# Nanobody mutations against a Eubacteriales carrier domain

The landmark of this site is the serine of an Asp-Ser-Leu motif, where carrier domains typically hold their phosphopantetheine arm. The target is a carrier domain-containing protein from Eubacteriales, and the binder is a 120-residue nanobody, numbered sequentially rather than by an antibody scheme. All structures and outcomes here are model predictions, and experiments could disagree.

Target: MRPGTPDPGISALSAKKEAYLMQLSDDVILNLIASVCGTPRALEDGVDLIESGLMDSLARITLFEGLEDLGVELSPTQLSPDALRSARSILAAVREAL

Starting nanobody: QVQLVETGGGLVQAGGSLRLSCAASGNISSIQAMGWFRQAPGKQRELVAAITRSGSTFYADSVKGRFTISRDNTKGSVYLQMNSLKPEDTAVYYCAARARLSEYTVEEYWGRGTQVTVSS

Here is the predicted structure of the unmutated complex.
């Protein structure tokens, strides 16, 4: 369970967290995607994660929990369905939401 | 390996309630997420609710506020409390689990399903 609304004393912690998230490497996020999908082939160009069955409904939930563990706070509604079709599009959407 | 057994389905009148249970056995420590799916005749199977190892929950929009998923980690059991049932909830309900066996090896396990019928 996360804490509630920030107050003035928390502004420095929020800026520190934002700086951390901006520096989170692409490889860490990509490795999470491969782990969630159960294969490093999920990272290959041309792979449609939804058509191949690698990013099903439970995998998506596991992905968002893994992102939360990295400090990335996204709800399932913040990514378009099309963003989940490739590792590259997931990564781009994660970066855009930071 | 993980085995899943659903119980608690049945016939109920609209507005009623049912509680589904899913018992997991075997290597339950490997389970990352469990959920309930349903399939009505002539329709695609859809996610109803899911719960992760950390306790995060997710619900289909059609069941939010009426269904509650919960879990007993020590027993590997997952429950779906279904309130304010509608005829549209009529379906076979399946328990599913996603387990991570190694860094890049995941398995999905499915129960046989349990029928829920909601009469008007």
């Amino acid at each position: 369970m996360r804490p509630g609304t920030p107050d003035p004393g928390i502004s420095a912690l929020s800026a520190k967290k934002e700086a951390y998230l901006m520096q989170l490497s692409d490889d860490v996020i990509l490795n999470l995607i491969a782990s969630v999908c159960g294969t490093p082939r999920a990272l290959e160009d041309g792979v449609d994660l939804i058509e191949s069955g690698l990013m099903d409904s439970l995998a998506r939930i596991t992905l968002f929990e893994g992102l939360e563990d990295l400090g990335v706070e996204l709800s399932p509604t913040q990514l378009s369905p099309d963003a989940l079709r490739s590792a590259r599009s997931i990564l781009a959407a994660v970066r855009e939401a930071l | 390996q993980v085995q899943l057994v659903e119980t608690g389905g049945g016939l109920v009148q609209a507005g009623g309630s049912l509680r589904l249970s899913c018992a997991a056995s075997g290597n339950i420590s490997s389970i990352q997420a469990m959920g309930w799916f349903r399939q009505a005749p002539g329709k695609q199977r859809e996610l109803v609710a899911a719960i992760t190892r950390s306790g995060s929950t997710f619900y289909a929009d059609s069941v939010k506020g009426r269904f509650t998923i919960s879990r007993d980690n020590t027993k590997g059991s997952v429950y779906l409390q279904m309130n304010s049932l509608k005829p549209e909830d009529t379906a076979v309900y399946y328990c599913a689990a996603r387990a991570r066996l190694s860094e890049y090896t995941v398995e999905e396990y499915w129960g046989r399903g349990t029928q829920v019928t909601v009469s008007s």

At the outset, the nanobody's framework rests on target Ser57 and Leu58, its CDR2 reaches Ile61 and Glu65, and its CDR3 lies along Ala34 to Pro40. Mutations are always in the nanobody, and each mutant is built on and compared with the incumbent, the best design so far.

Mutant 1. F58Y adds a hydroxyl to CDR2's Phe58, which packs against target Ile61 and Pro76. The modelled interaction gets weaker, and the mutation is dropped. No reliable pose emerges, so the hydroxyl's effect cannot be traced.

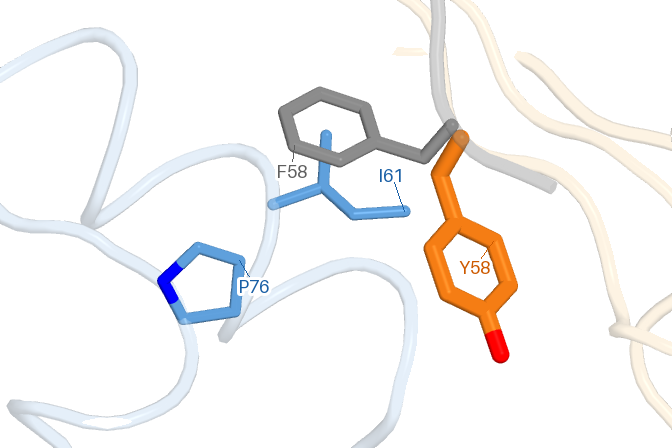
F58Y beside target Ile61 and Pro76, with the old side chain gray, the new one orange and target residues blue. Only one of the repeated predictions is pictured each time, with dashes for its possible hydrogen bonds; only those that persist from model to model count as bonds in the text.

Mutant 2. R98P replaces a CDR3 arginine that hydrogen-bonds to the target's Val36 backbone, forms a salt bridge with Asp56 and lies against Leu58 and Ala59. The result is a weaker modelled interaction, with no dependable placement. Proline has neither arginine's reach nor its hydrogen-bond donors, which probably matters here.

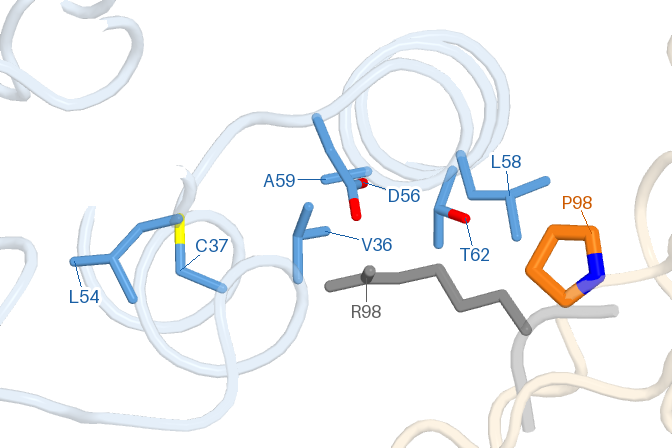
R98P with target Val36, Asp56, Leu58 and Ala59.

Mutant 3. A33I enlarges CDR1's Ala33, which only grazes target Leu58 and Thr62. The modelled interaction becomes much stronger, making this the incumbent. Ile33 packs against target Leu58 and Ile61, and probably fills hydrophobic space that alanine leaves empty. The gain comes despite nanobody Ser54 losing its backbone hydrogen bond to target Glu65.

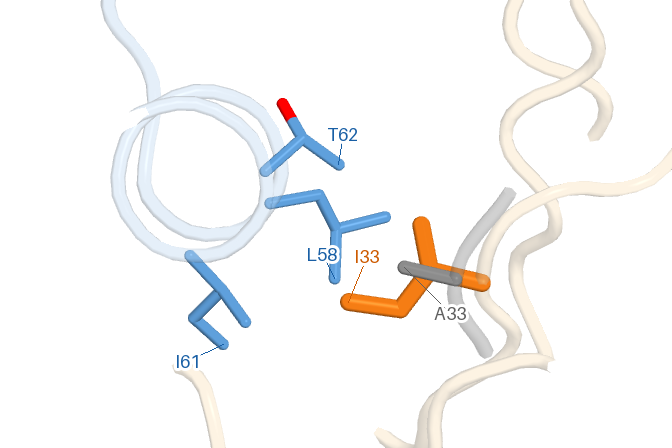
A33I with target Leu58, Ile61 and Thr62.

Mutant 4. I33A/Y104P removes the isoleucine from target Leu58 and Ile61 and replaces CDR3's Tyr104, which rests on target Ala34 and Ser35. The modelled interaction weakens sharply, and the complex has no trustworthy pose. Reverting position 33 undoes a large gain, but the starting design docks with alanine there, so proline probably does additional harm.

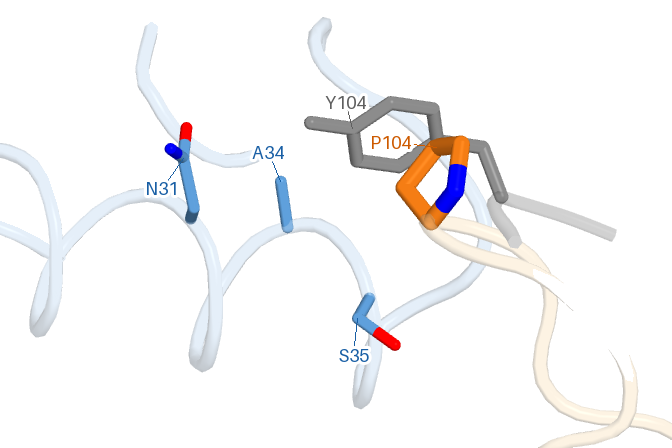
Y104P with target Asn31, Ala34 and Ser35.

Mutant 5. T52M/E103S changes CDR2's Thr52, which packs against and hydrogen-bonds to target Glu65, and CDR3's Glu103, which brushes target Ser35. Together they give a far weaker modelled interaction and no settled pose. Methionine lacks the hydroxyl that suits a carboxylate partner, though the two effects cannot be separated.

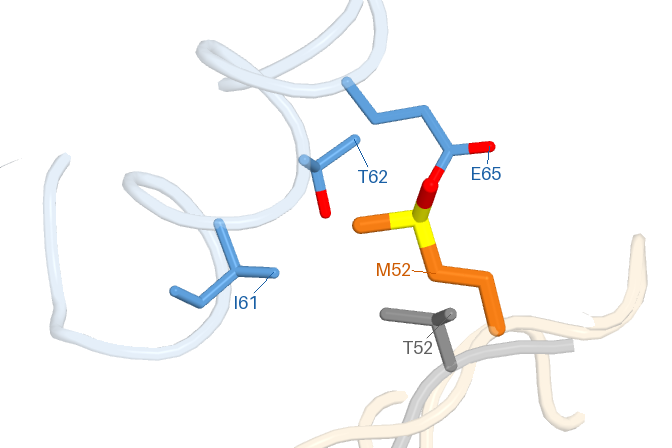
T52M with target Ile61, Thr62 and Glu65.

Mutant 6. R98W puts an indole in place of the arginine that bonds to the target's Val36 backbone and packs against Leu58 and Ala59. The modelled interaction is much weaker, with no reliable pose. A broad, rigid ring probably cannot follow the path of a slender, polar-tipped chain.

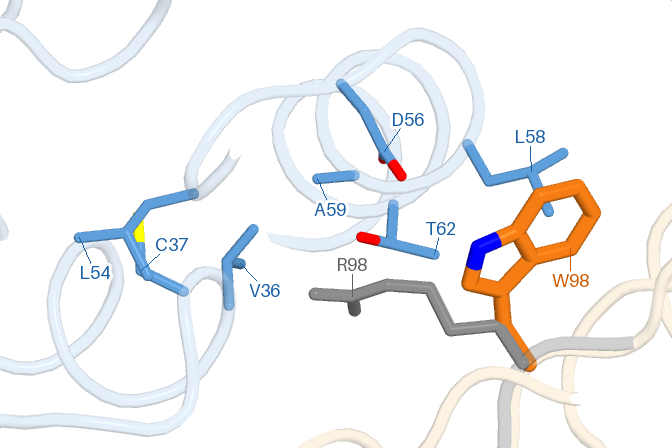
R98W overlaid on the earlier pose, with target Val36, Asp56, Leu58 and Ala59.

Mutant 7. R98L/T105L swaps the same arginine, with the same contacts, and CDR3's Thr105, which skims target Gly38. A large weakening of the modelled interaction follows, and placement is uncertain. Leucine cannot hydrogen-bond to target Val36, a plausible cause, but T105L may contribute.

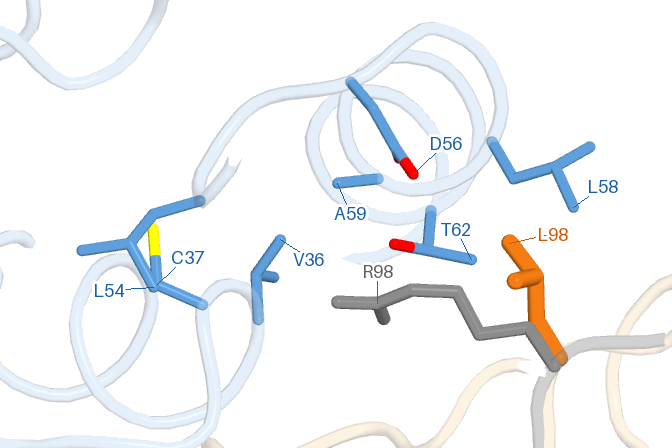
R98L overlaid on the earlier pose, with target Val36, Leu58 and Ala59.

Mutant 8. E103I replaces the glutamate that lightly touches target Ser35. The modelled interaction gets far weaker, and no convincing pose forms. So slight a contact does not explain this; the β-branched side chain may disturb the shape of CDR3.

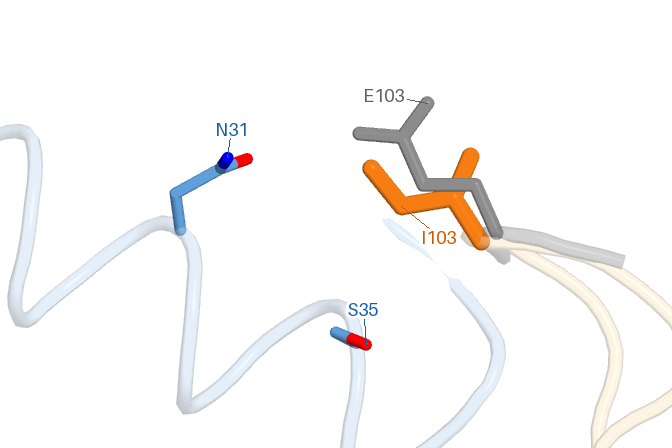
E103I overlaid on the earlier pose, with target Asn31 and Ser35.

Mutant 9. S102G/T105S trims two CDR3 residues: Ser102, which has no lasting target contact, and Thr105, at the edge of target Gly38. The modelled interaction strengthens, and both mutations join Ile33 in the incumbent. Neither position gains a contact. The loop may settle more easily, but neither change can be credited alone.

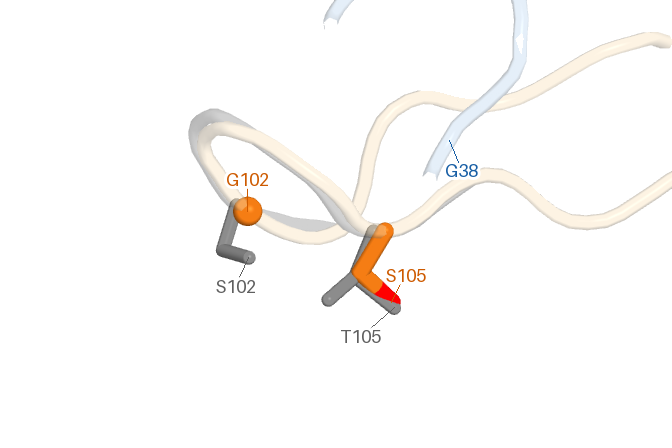
S102G/T105S with target Gly38.

Mutant 10. F58Y is tried on this incumbent, where nanobody Phe58 packs against target Ile61 only. The modelled interaction is essentially unchanged, so phenylalanine stays. Tyrosine keeps the same contact and adds none. Set beside mutant 1, this suggests that tolerance of the hydroxyl depends on the rest of the design.

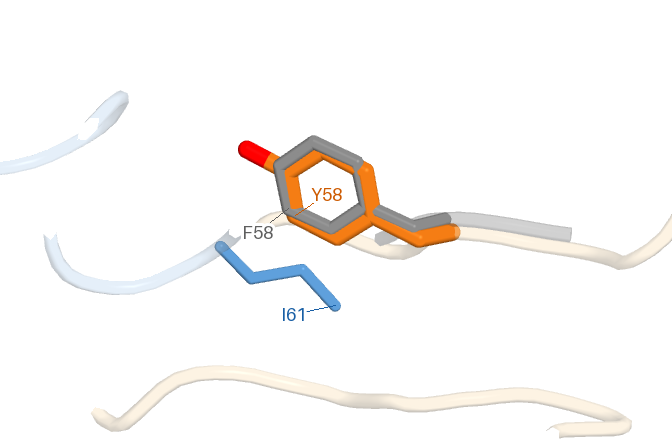
F58Y with target Ile61.

Mutant 11. R100W replaces CDR3's Arg100, which packs against target Ser35 and hydrogen-bonds to both its side chain and backbone. This leaves the modelled interaction much weaker. Trp100 touches target Ser35, Val36 and Thr62, but both bonds vanish, as does the one from nanobody Glu103's backbone to Ser35. Wider packing apparently cannot replace that polar network.

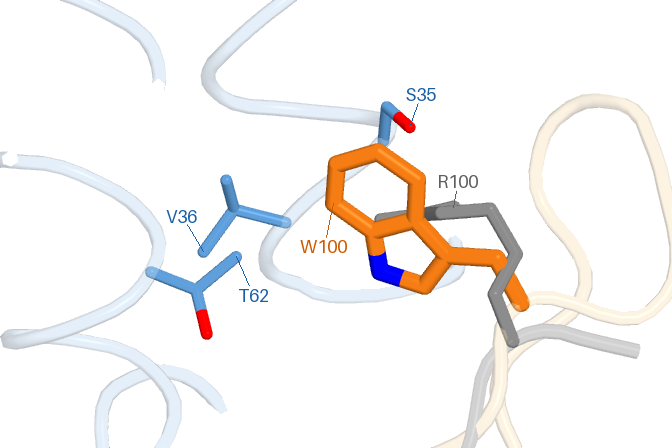
R100W with target Ser35, Val36 and Thr62.

Mutant 12. R98W/Y104H alters Arg98, which engages target Val36, Asp56, Leu58 and Ala59, and Tyr104, which covers target Ala34, Ser35 and Pro40. The modelled interaction weakens greatly, without a credible pose. R98W alone does the same in mutant 6, so little can be inferred about histidine.

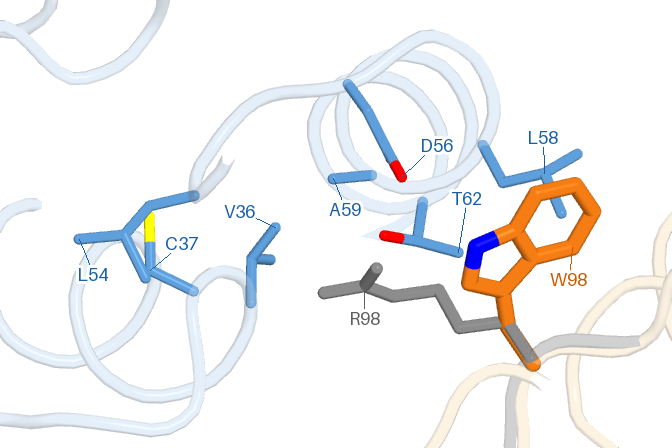
R98W overlaid on the earlier pose, with target Val36, Asp56, Leu58 and Ala59.

Mutant 13. V106H changes a CDR3 valine that packs against target Gly38. The outcome is a far weaker modelled interaction. His106 hydrogen-bonds to the target's Ser35 backbone, while nanobody Arg100 loses its bond to that backbone. Nanobody Arg98 trades its salt bridge with target Asp56 for a bond to Thr62, and Tyr104 picks up target Gly38. The larger residue seems to displace its neighbours.

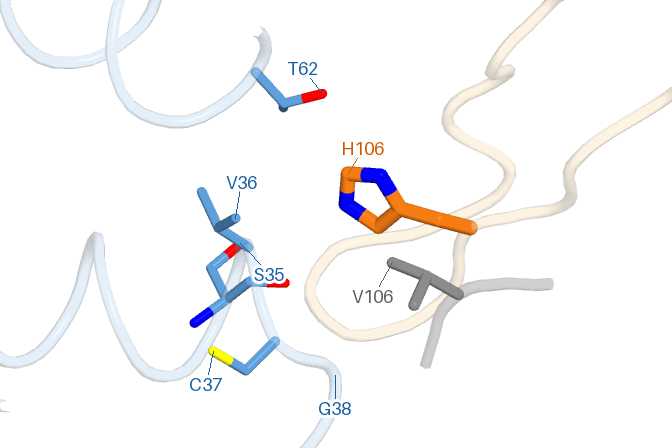
V106H with target Ser35, Gly38 and Thr62.

Mutant 14. V106L lengthens that valine on target Gly38 by one carbon. Here too the modelled interaction gets much weaker. Leu106 still meets Gly38 and nanobody Tyr104 gains target Thr39, but the Arg98 salt bridge and the Glu103 backbone bond to target Ser35 disappear. Even modest extra bulk appears to shift the loop.

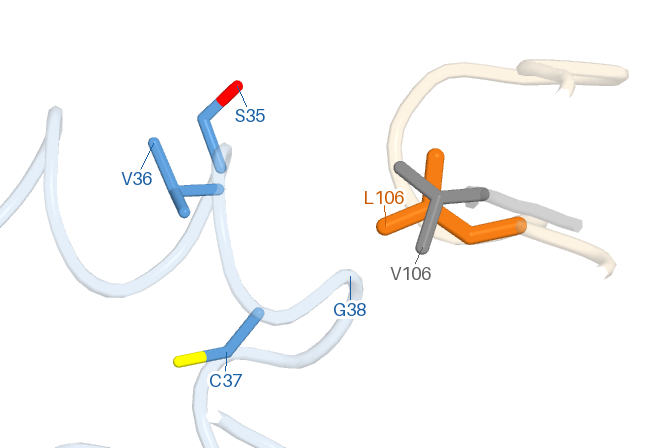
V106L with target Ser35, Val36, Cys37 and Gly38.

Mutant 15. S105R puts a long, charged side chain where CDR3's Ser105 grazes target Gly38. The modelled interaction holds about level, and serine stays. Arg105 makes the same marginal contact, probably because it points toward solvent.

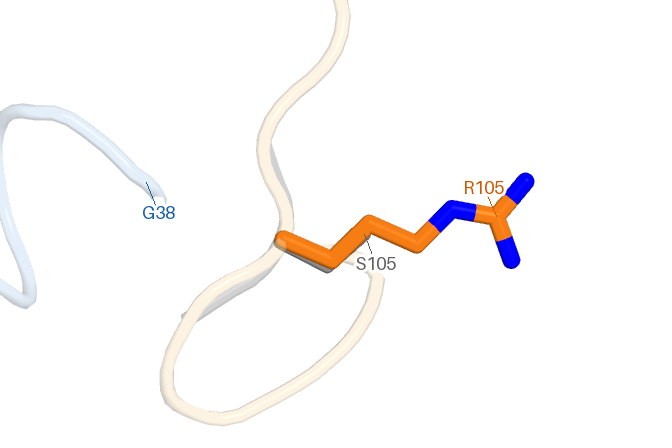
S105R with target Gly38.

Mutant 16. T52D replaces the CDR2 threonine that hydrogen-bonds to target Glu65. The modelled interaction becomes far weaker, and no firm pose is found. Like methionine, aspartate removes the hydroxyl donor, and its negative charge probably also repels the glutamate.

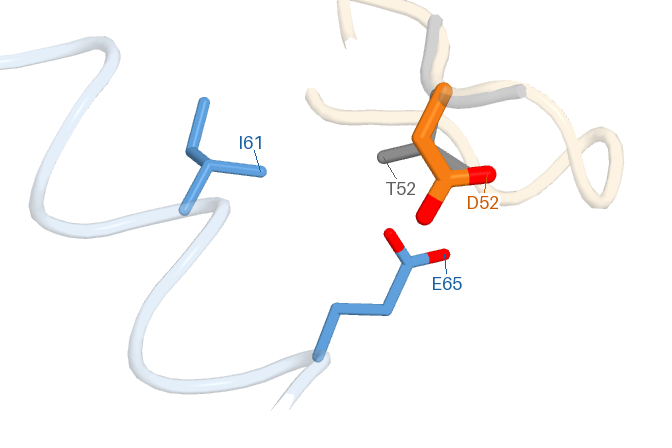
T52D overlaid on the earlier pose, with target Ile61 and Glu65.

Mutant 17. Q32E gives a charge to CDR1's Gln32, which just reaches target Thr62. The modelled interaction gets stronger, and this mutant becomes the incumbent. The contacts do not explain why: Glu32 stays peripheral, while nanobody Arg98 loses its salt bridge with target Asp56 and Val106 stops packing against target Gly38. Neither contact therefore seems essential.

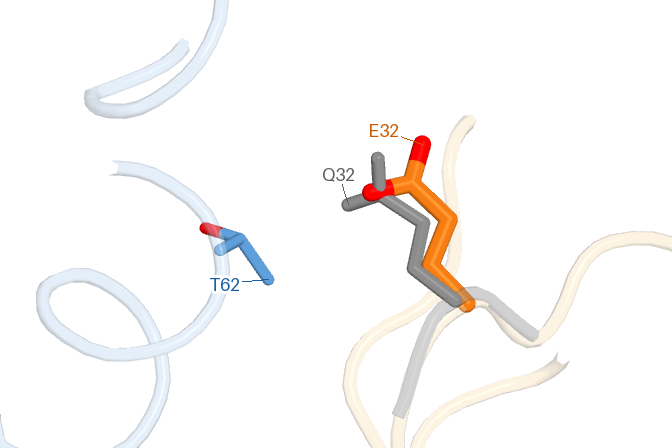
Q32E with target Thr62.

Mutant 18. Y104F/S105I changes Tyr104, which now hydrogen-bonds to target Asn31 and packs against Asn31, Ala34, Ser35 and Pro40, and Ser105, which brushes target Gly38. There is little difference in the modelled interaction, and the incumbent stands. Phe104 keeps all the packing without the hydrogen bond, and Ile105 remains marginal. The ring probably matters more than its hydroxyl.

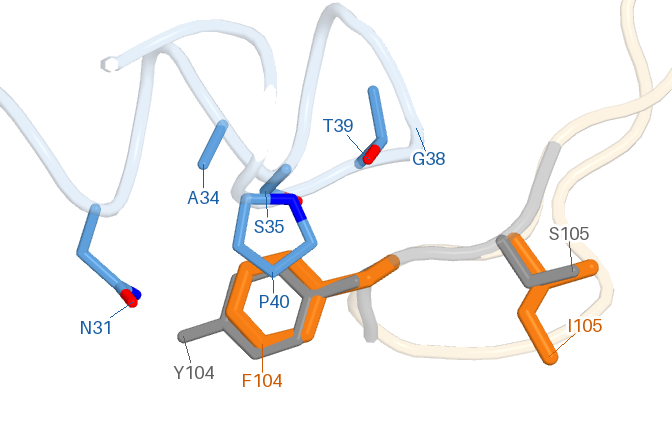
Y104F/S105I with target Asn31, Ala34, Ser35, Gly38 and Pro40.

The best design overall is mutant 17, carrying Q32E/A33I/S102G/T105S. Its interface is confidently predicted, and its modelled interaction is much stronger than the starting nanobody's.

Final nanobody: QVQLVETGGGLVQAGGSLRLSCAASGNISSIEIMGWFRQAPGKQRELVAAITRSGSTFYADSVKGRFTISRDNTKGSVYLQMNSLKPEDTAVYYCAARARLGEYSVEEYWGRGTQVTVSS

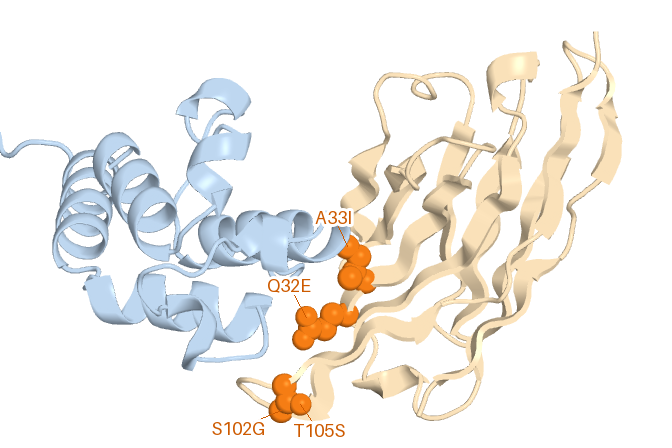
The final complex, with the target pale blue, the nanobody pale orange and side chains that differ from the start as orange spheres.

## What this target wants from a binder

The predictions favor hydrophobic cover for target Leu58 and Ile61. Nanobody Ile33 supplies the one large gain, alongside Phe58 on Ile61 and the unvaried framework residues Phe37 and Leu47 around Ser57.

They also favor hydrogen-bond donors around that patch: Arg98 for the target's Val36 backbone, Arg100 for Ser35, and the hydroxyls of Thr52 and Ser54 for Glu65. An aromatic ring at nanobody position 104 suits the surface from target Asn31 to Pro40. Glu32 and the Gly102/Ser105 pair help for reasons the contacts leave open, and position 105 accepts varied side chains.

The predictions argue against replacing either arginine, methionine or a negative charge at nanobody position 52, isoleucine at 103, proline at 104, and side chains larger than valine at 106. Added contacts tend not to pay when they cost hydrogen bonds to target Ser35.